The target is Immunity protein 74 from Bacteroidota.

Target sequence: MKITGTRSYILVEFDYRTIKIAGELTTTPAFYAYINSIKNWEPPYENMEVTNKEIEEIIKKVTEYNNPAFPIYFE

Starting binder: MSVEERLRLLEERAKNNPSLRFFYLFVKAMVNGSEISKVKFGEGREFVFSRDDVLDLFEEFIESGNTDEDFDRFFEVFLEGYQ

Predicted structure:
């Protein structure tokens, strides 16, 4: 699972699709991702919704492999 | 305001605080080294910051009233991951 990000969002590669998750980078440091921003896959798959099961899997995988020096948390 | 003007203001804020001075020099190196700074936070996790993003982040850090230990921890994370 590849994750890239900026100050205000992350891009999570999940299988063959990518999801953009809005959030805030803090000076702890940590990134706080907003669960309610998880809606549709990035183009070319934007017509597909991210299912609740997929949301749960994304959260689990991101959290399970967190870097303790710079964690990603969901809220 | 330009990146150069923002850096000058950060330098003034940092001049009488050794921890902030060191931070400023690192920020200056990041901003002047590239239009985009890349920081790795482990395998497969890479964050990309514009010059404005870098400045916004360190300005926020300085203004938050952090301790010297907070500066050291924050700096270690970025130094270790900075490309």
């Amino acid at each position: 699972m590849k994750i890239t990000g900026t100050r205000s969002y992350i891009l999570v590669e999940f299988d063959y699709r990518t999801i953009k998750i809005a959030g805030e980078l803090t000076t702890t440091p940590a990134f706080y991702a907003y669960i309610n921003s998880i809606k549709n896959w990035e183009p070319p798959y934007e017509n597909m919704e991210v299912t609740n099961k997929e949301i749960e899997e994304i959260i689990k995988k991101v959290t399970e492999y967190n870097n303790p020096a710079f964690p990603i948390y969901f809220e | 305001m330009s990146v150069e003007e923002r850096l000058r203001l950060l330098e003034e804020r940092a001049k009488n605080n050794p921890s902030l001075r060191f931070f400023y020099l690192f920020v200056k190196a990041m901003v002047n080294g590239s239009e985009i700074s890349k920081v790795k936070f482990g395998e497969g996790r890479e964050f990309v910051f514009s010059r404005d993003d870098v400045l916004d982040l360190f300005e926020e850090f300085i203004e938050s009233g952090n301790t010297d230990e907070d500066f050291d921890r924050f700096f270690e994370v970025f130094l270790e991951g900075y490309q």

All structures and binding outcomes here are computed predictions, not measurements.

## Variant 1

G42S + V48L was predicted to be beneficial and replaced the starting design as the reference. Binder residue 42 still only grazed target Asn67, and Leu48, on strand 2, kept the main-chain hydrogen bonding to target Gly5. Binder Arg45 gained packing against target Val62, but neither new side chain clearly explained the gain.

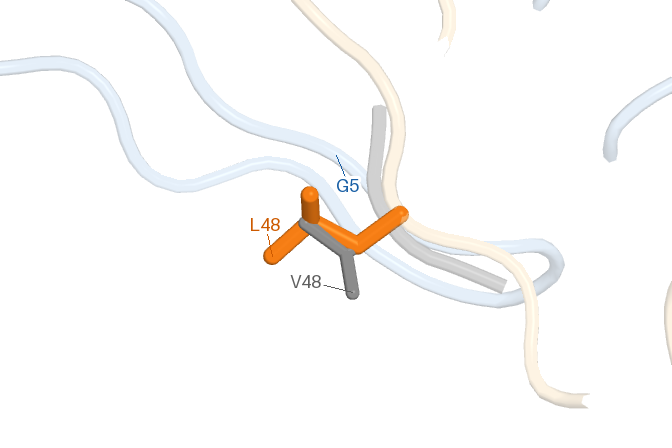
V48L beside target Gly5, with the old side chain gray, the new one orange and the target blue. Each close-up shows one of several predicted models, with close polar atoms joined by dashes; the discussion ignores those that don't recur across predictions.

## Variant 2

R45I + F61V was superior by the score and was carried forward. On binder strand 2, isoleucine gave up arginine's contacts with target Val62 and Asn66, kept Ile3 and Tyr65, and added Ile72. A branched hydrocarbon probably suited this nonpolar patch, although the binder's Val61, still against target Thr27, may have contributed.

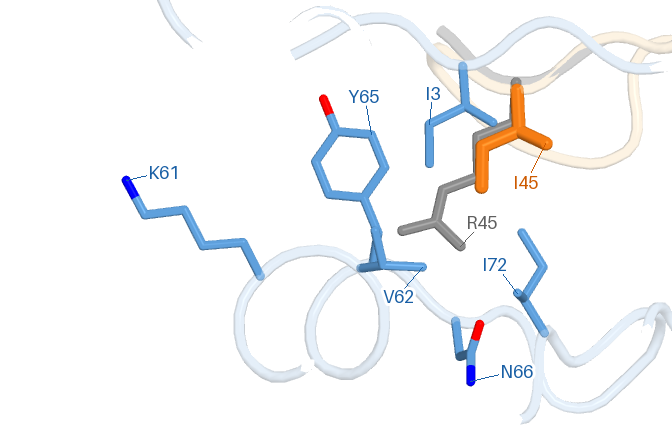
R45I among target Ile3, Val62, Tyr65, Asn66 and Ile72.

## Variant 3

F41I + E46V gave a predicted gain and became the reference. Ile41, on binder strand 1, retained its contact with target Phe70 and added packing on Asn67. Binder Val46 preserved the backbone pairing with target Ile3 and Gly5, perhaps helped by valine's preference for strands. Binder Ser42 now hydrogen-bonded to the target's Tyr65 backbone, while binder Glu60 traded a salt bridge with target Arg7 for packing on Thr27.

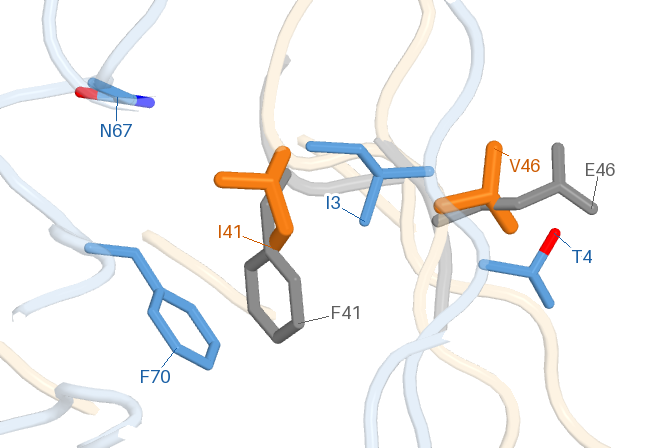
E46V and F41I with target Ile3, Thr4, Asn67 and Phe70.

## Variant 4

G44N + V54L + E59Q + F78L was expected to be a stronger binder and took over as the reference. In the binder loop before strand 2, Asn44 kept glycine's pairing with target Ile3, adding a hydrogen bond to the Met1 backbone and packing on Tyr65. This was the likeliest source of the gain, since the other three positions made no lasting target contact, but it was not tested alone.

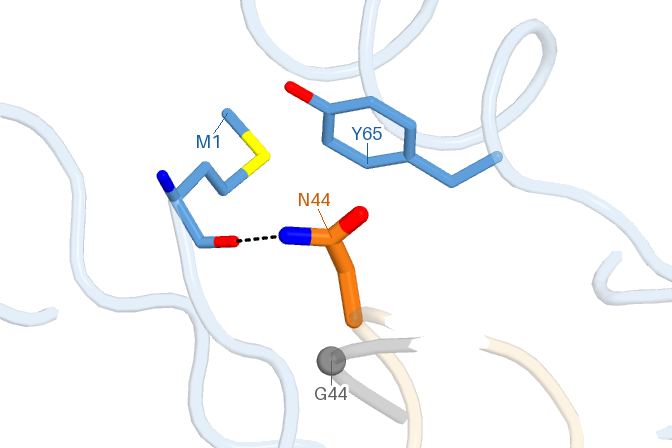
G44N between target Met1 and Tyr65.

## Variant 5

F74L + G81A was predicted to be strongly deleterious. From binder helix 4, Phe74 had covered target Thr27 and Pro29, whereas the smaller leucine reached only Pro29. Residue 81 lay outside the interface, so reduced coverage of this target loop was a plausible cause.

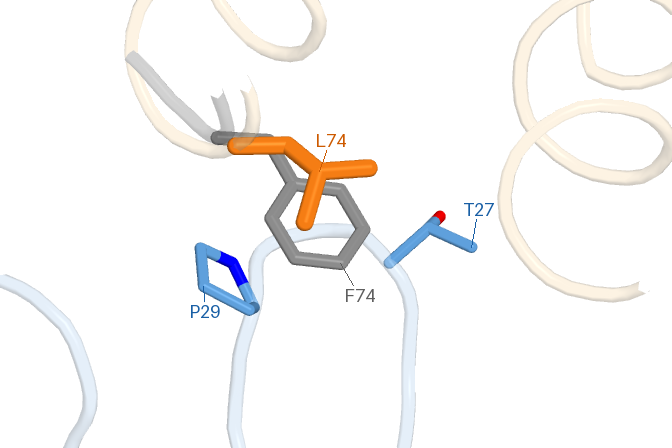
F74L beside target Thr27 and Pro29.

## Variant 6

L48V + L57A + R73Y + F74W was far inferior by the score. In the binder, Val48 lost packing on target Thr4, Ala57 lost Leu25, and Tyr73 lacked arginine's hydrogen bond to the Thr28 backbone. Binder Trp74 held neither target Thr27 nor Pro29, so a larger ring did not ensure contact. The blame could not be divided.

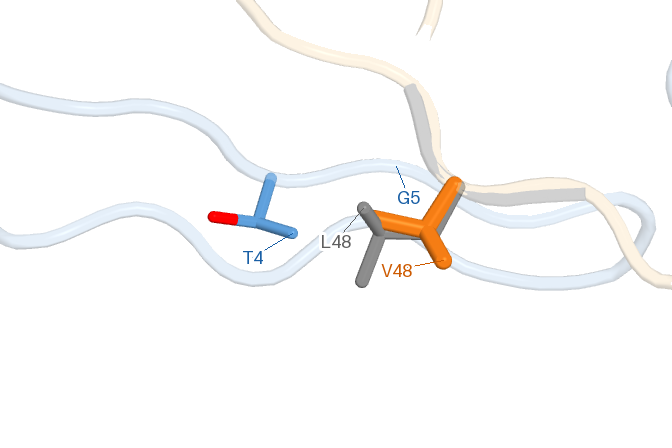
L48V near target Thr4 and Gly5.

## Variant 7

N66M + F75H produced a predicted loss. Methionine in the binder loop packed against target Thr27, which asparagine had only brushed. Binder residue 75 made no stable target contact, so the interface did not explain the result; histidine may have supported helix 4 less well.

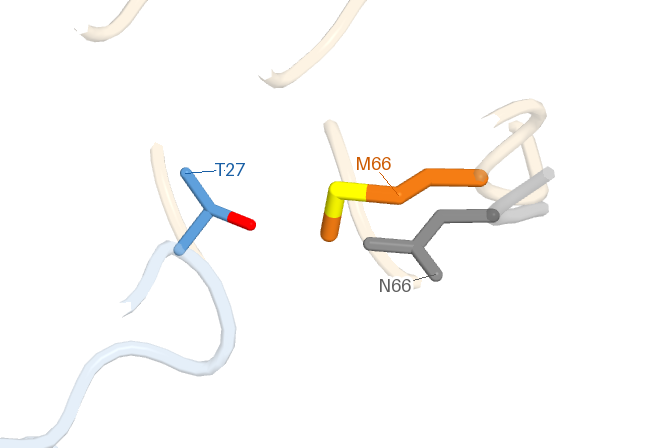
N66M next to target Thr27.

## Variant 8

V46E + V61Y + F74K + Y82F was expected to be a much weaker binder. The binder's Glu46 kept the strand pairing, Tyr61 still met target Thr27, and residue 82 stayed clear of the target. Binder Lys74 retained target Pro29 but exchanged Thr27 for Ala69, and binder Val77 lost target Phe70. A flexible, charged chain may have been a poor substitute for the ring at 74.

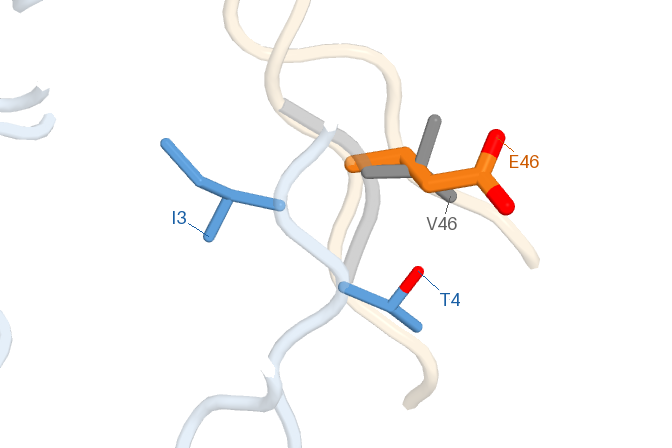
V46E alongside target Ile3 and Thr4.

## Variant 9

F74K + V77D was predicted to be deleterious. Binder Lys74 hydrogen-bonded to the target's Thr28 backbone and touched Ala69, leaving Thr27 and Pro29. Binder Asp77 lost valine's packing on target Ala69 and Phe70. Two charges on this face of helix 4 apparently could not replace its nonpolar contacts.

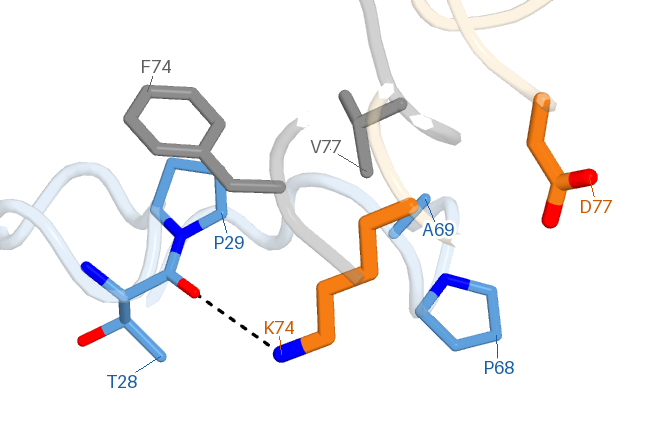
F74K and V77D near target Thr28, Pro29 and Ala69, with the old binder superposed on the new pose.

## Variant 10

L9I + S34A + F58L + L79K was superior by the score and became the reference. None of these binder positions held a target contact before or after. However, binder Phe47 gained packing on target Leu25, and binder Glu60 packed against and hydrogen-bonded to target Thr27. The effect was presumably indirect, perhaps through a reseating of the helices.

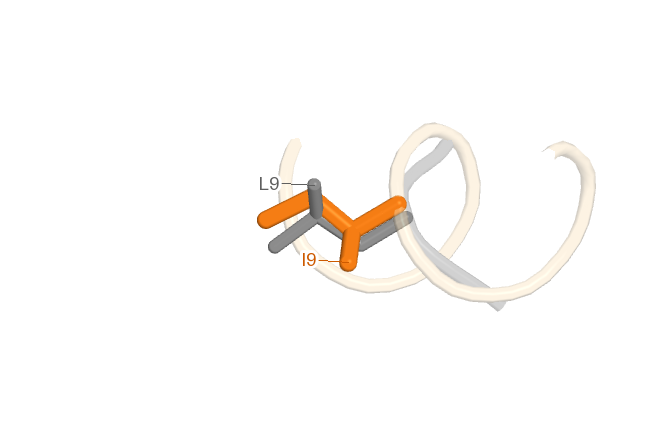
L9I, with no target residue near enough to draw.

## Variant 11

I45R + F47L + R73K + F74M brought a large predicted loss. No reliable pose emerged, so the new contacts were unknown. The changes altered two binder surfaces together: strand 2, where Phe47 had packed on target Gly5, Thr6, Leu25, Phe31 and Phe70, and helix 4, which had held the target loop around Pro29.

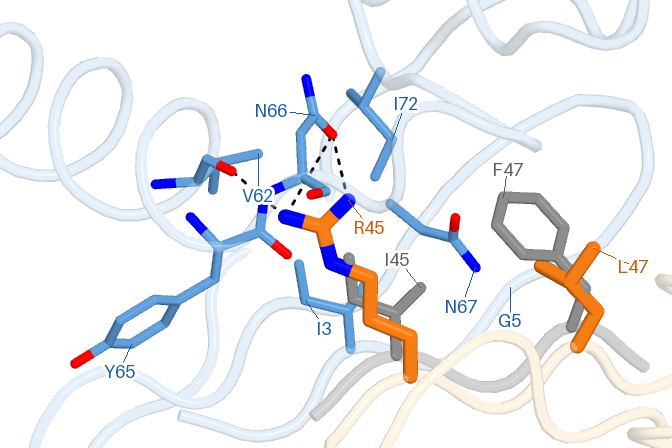
I45R and F47L with target Ile3, Gly5, Tyr65 and Ile72.

## Variant 12

F47Y + L57V + E60I + F74Q was predicted to be strongly deleterious. Again the binder could not be placed with confidence. Its Tyr47 would bring a hydroxyl into a largely nonpolar site, and Ile60 could not reproduce glutamate's hydrogen bond to target Thr27. Shortening binder residue 57 and removing the ring at 74 were equally possible causes.

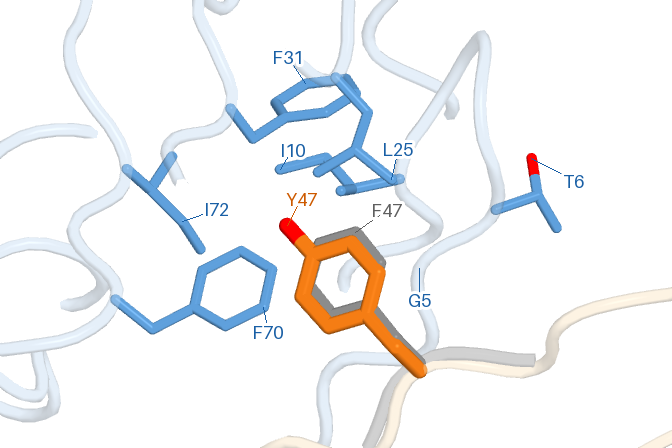
F47Y among target Gly5, Thr6, Leu25, Phe31 and Phe70.

## Variant 13

L48Y + V61A + D70G + V77M was far inferior by the score. Binder Tyr48 kept leucine's contacts with target Thr4 and Gly5. On the binder helices, however, Ala61 lost target Thr27, Gly70 gave up packing on Thr28, and Met77 kept Phe70 but not Ala69. The thinner packing probably mattered.

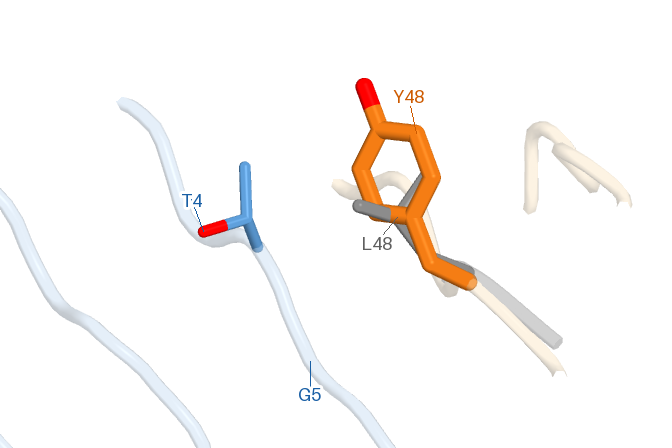
L48Y beside target Thr4 and Gly5.

## Variant 14

F49Y + D56E gave a large predicted loss. Binder Tyr49 still packed on target Leu25, and Glu56, on helix 3, kept the salt bridge to target Arg7 but not the packing. Binder Glu60 also let go of target Thr27. An added hydroxyl and a longer acid may have disturbed a close fit, though the contacts only partly explained so large a drop.

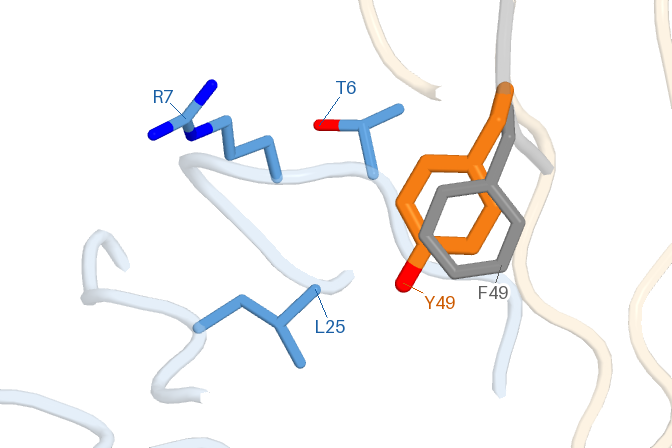
F49Y near target Thr6, Arg7 and Leu25.

## Variant 15

S42G + V77I was expected to bind much more weakly. Binder Ile77 touched target Ala69 and Phe70 as valine had, but Gly42 lacked serine's hydrogen bond to the target's Tyr65 backbone. Binder residues 44 to 46 each lost a contact too, suggesting that serine had steadied the turn, although a cost from the bulkier isoleucine remained possible.

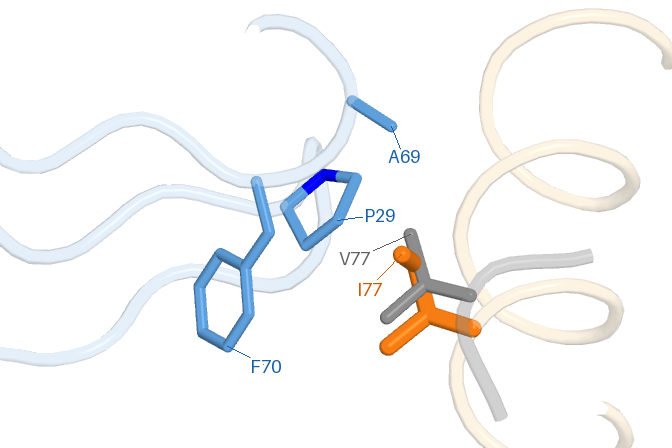
V77I against target Pro29, Ala69 and Phe70.

## Variant 16

F49Y + D53E + D70N + F74T was predicted to be strongly deleterious. Binder Tyr49 stayed on target Leu25, but Glu53 lost aspartate's salt bridge to target Arg7. On binder helix 4, Asn70 only skimmed target Thr28, and Thr74 replaced the ring's packing with a hydrogen bond to the Thr27 backbone. That bond apparently did not offset the combined losses.

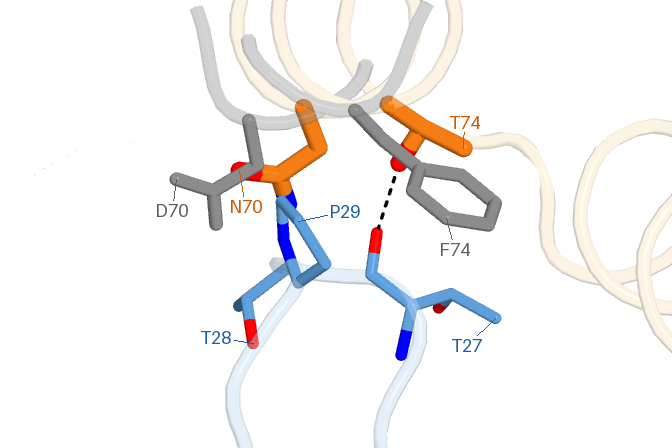
F74T and D70N beside target Thr27, Thr28 and Pro29.

## Variant 17

N66M + D72N was inferior by the score. Binder Met66 again packed on target Thr27, while residue 72 stayed outside the interface. Binder Glu60 lost its hydrogen bond to that threonine, and binder Phe47 and Asp70 lost target Leu25 and Thr28, respectively. As in variant 7, the added methionine contact brought no net benefit.

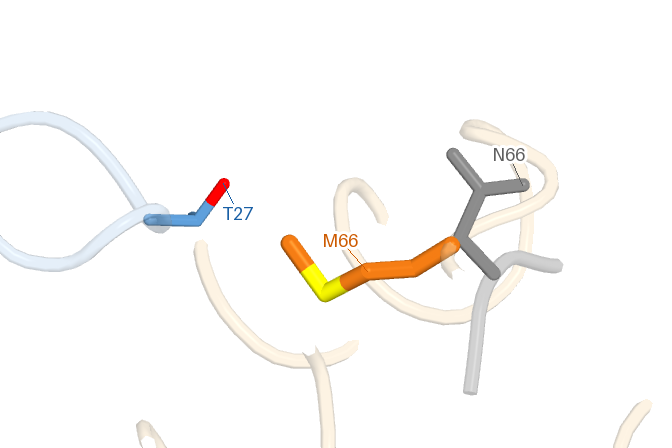
N66M against target Thr27.

## Variant 18

S37I + D72N resulted in a predicted loss. Neither binder position engaged the target, yet binder Glu60, Asp70 and Arg73 each lost a contact with the target's Thr27 to Pro29 loop. Sharing D72N with variant 17 made that change a suspect, though it was never isolated.

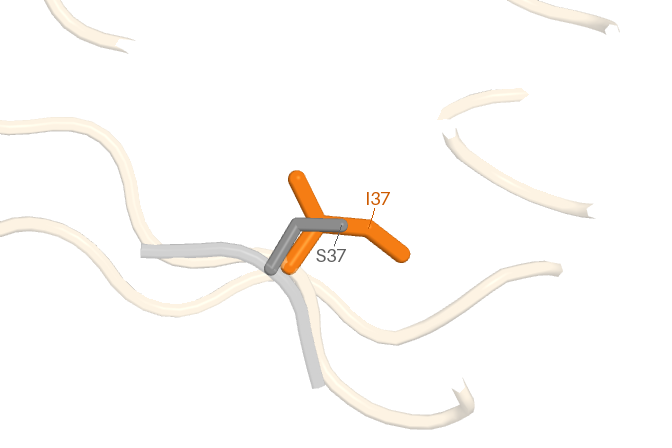
S37I, with no target residue in drawing range.

## Variant 19

N44G + V46E + L48P + F74L was expected to be a much weaker binder. The pose shifted: binder Gly44 lost target Met1 and Tyr65, Glu46 and Pro48 no longer paired with Gly5, and Leu74 left Thr27 and Pro29. Proline has no amide hydrogen to donate and probably disrupted the strand pairing. New contacts from binder Pro18 and Ser19 did not compensate.

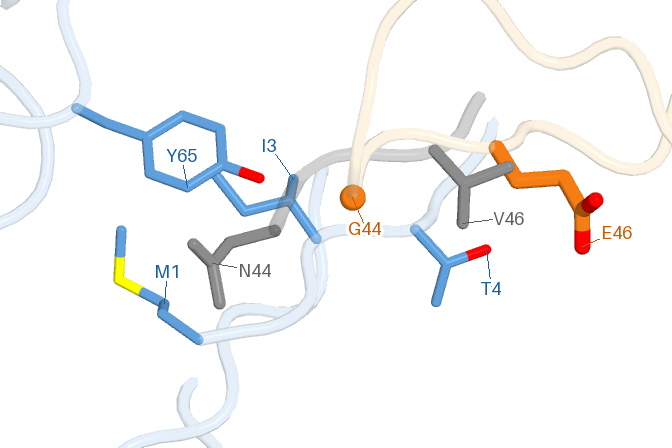
N44G and V46E with target Met1, Ile3, Thr4 and Tyr65.

## The final design

Variant 10 was the best overall, combining the changes of variants 1 to 4 with its own. It had a confidently modelled interface and was predicted to bind far more strongly than the starting design.

Final binder: MSVEERLRILEERAKNNPSLRFFYLFVKAMVNGAEISKVKISENIVFLFSRDDLLDLLQEVIESGNTDEDFDRFFEVLKEGYQ

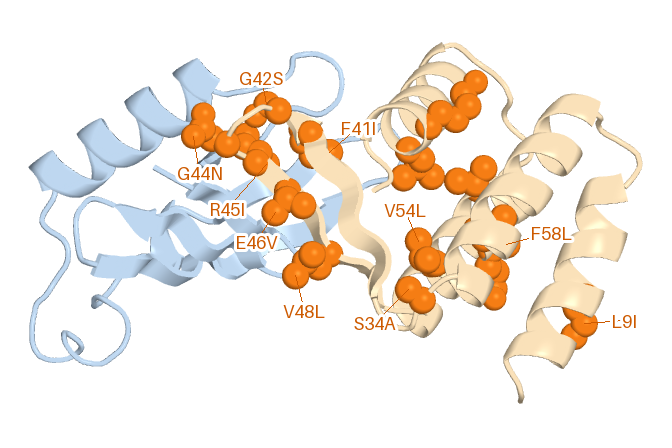
The final complex, with the target pale blue, the binder pale orange and side chains that differ from the start as orange spheres.

The predictions favored a binder strand paired with target Ile3 and Gly5, carrying nonpolar side chains. Binder Ile45 met target Ile3, Tyr65 and Ile72, Phe47 lay against Leu25, Phe31 and Phe70, and Val46 and Leu48 covered Thr4. Just before that strand, binder Ile41 packed on target Phe70, while the small polar Ser42 and Asn44 bonded to the target backbone.

Beyond the strand, the predictions favored hydrophobic binder residues at 49 and 57 for target Leu25, and short acids at 53 and 56 for target Arg7. The target's Thr27 to Pro29 loop was held by binder Glu60, Val61, Asp70, Arg73 and Phe74, with a compact Val77 on target Ala69 and Phe70.

Every variant that replaced binder Phe47, Phe49, Phe74 or Val77 fared worse, always alongside other changes. With that caveat, the predictions favored keeping those side chains and avoiding proline in the paired strand, charges in place of nonpolar packing, and truncation of the helix residues that touched the target.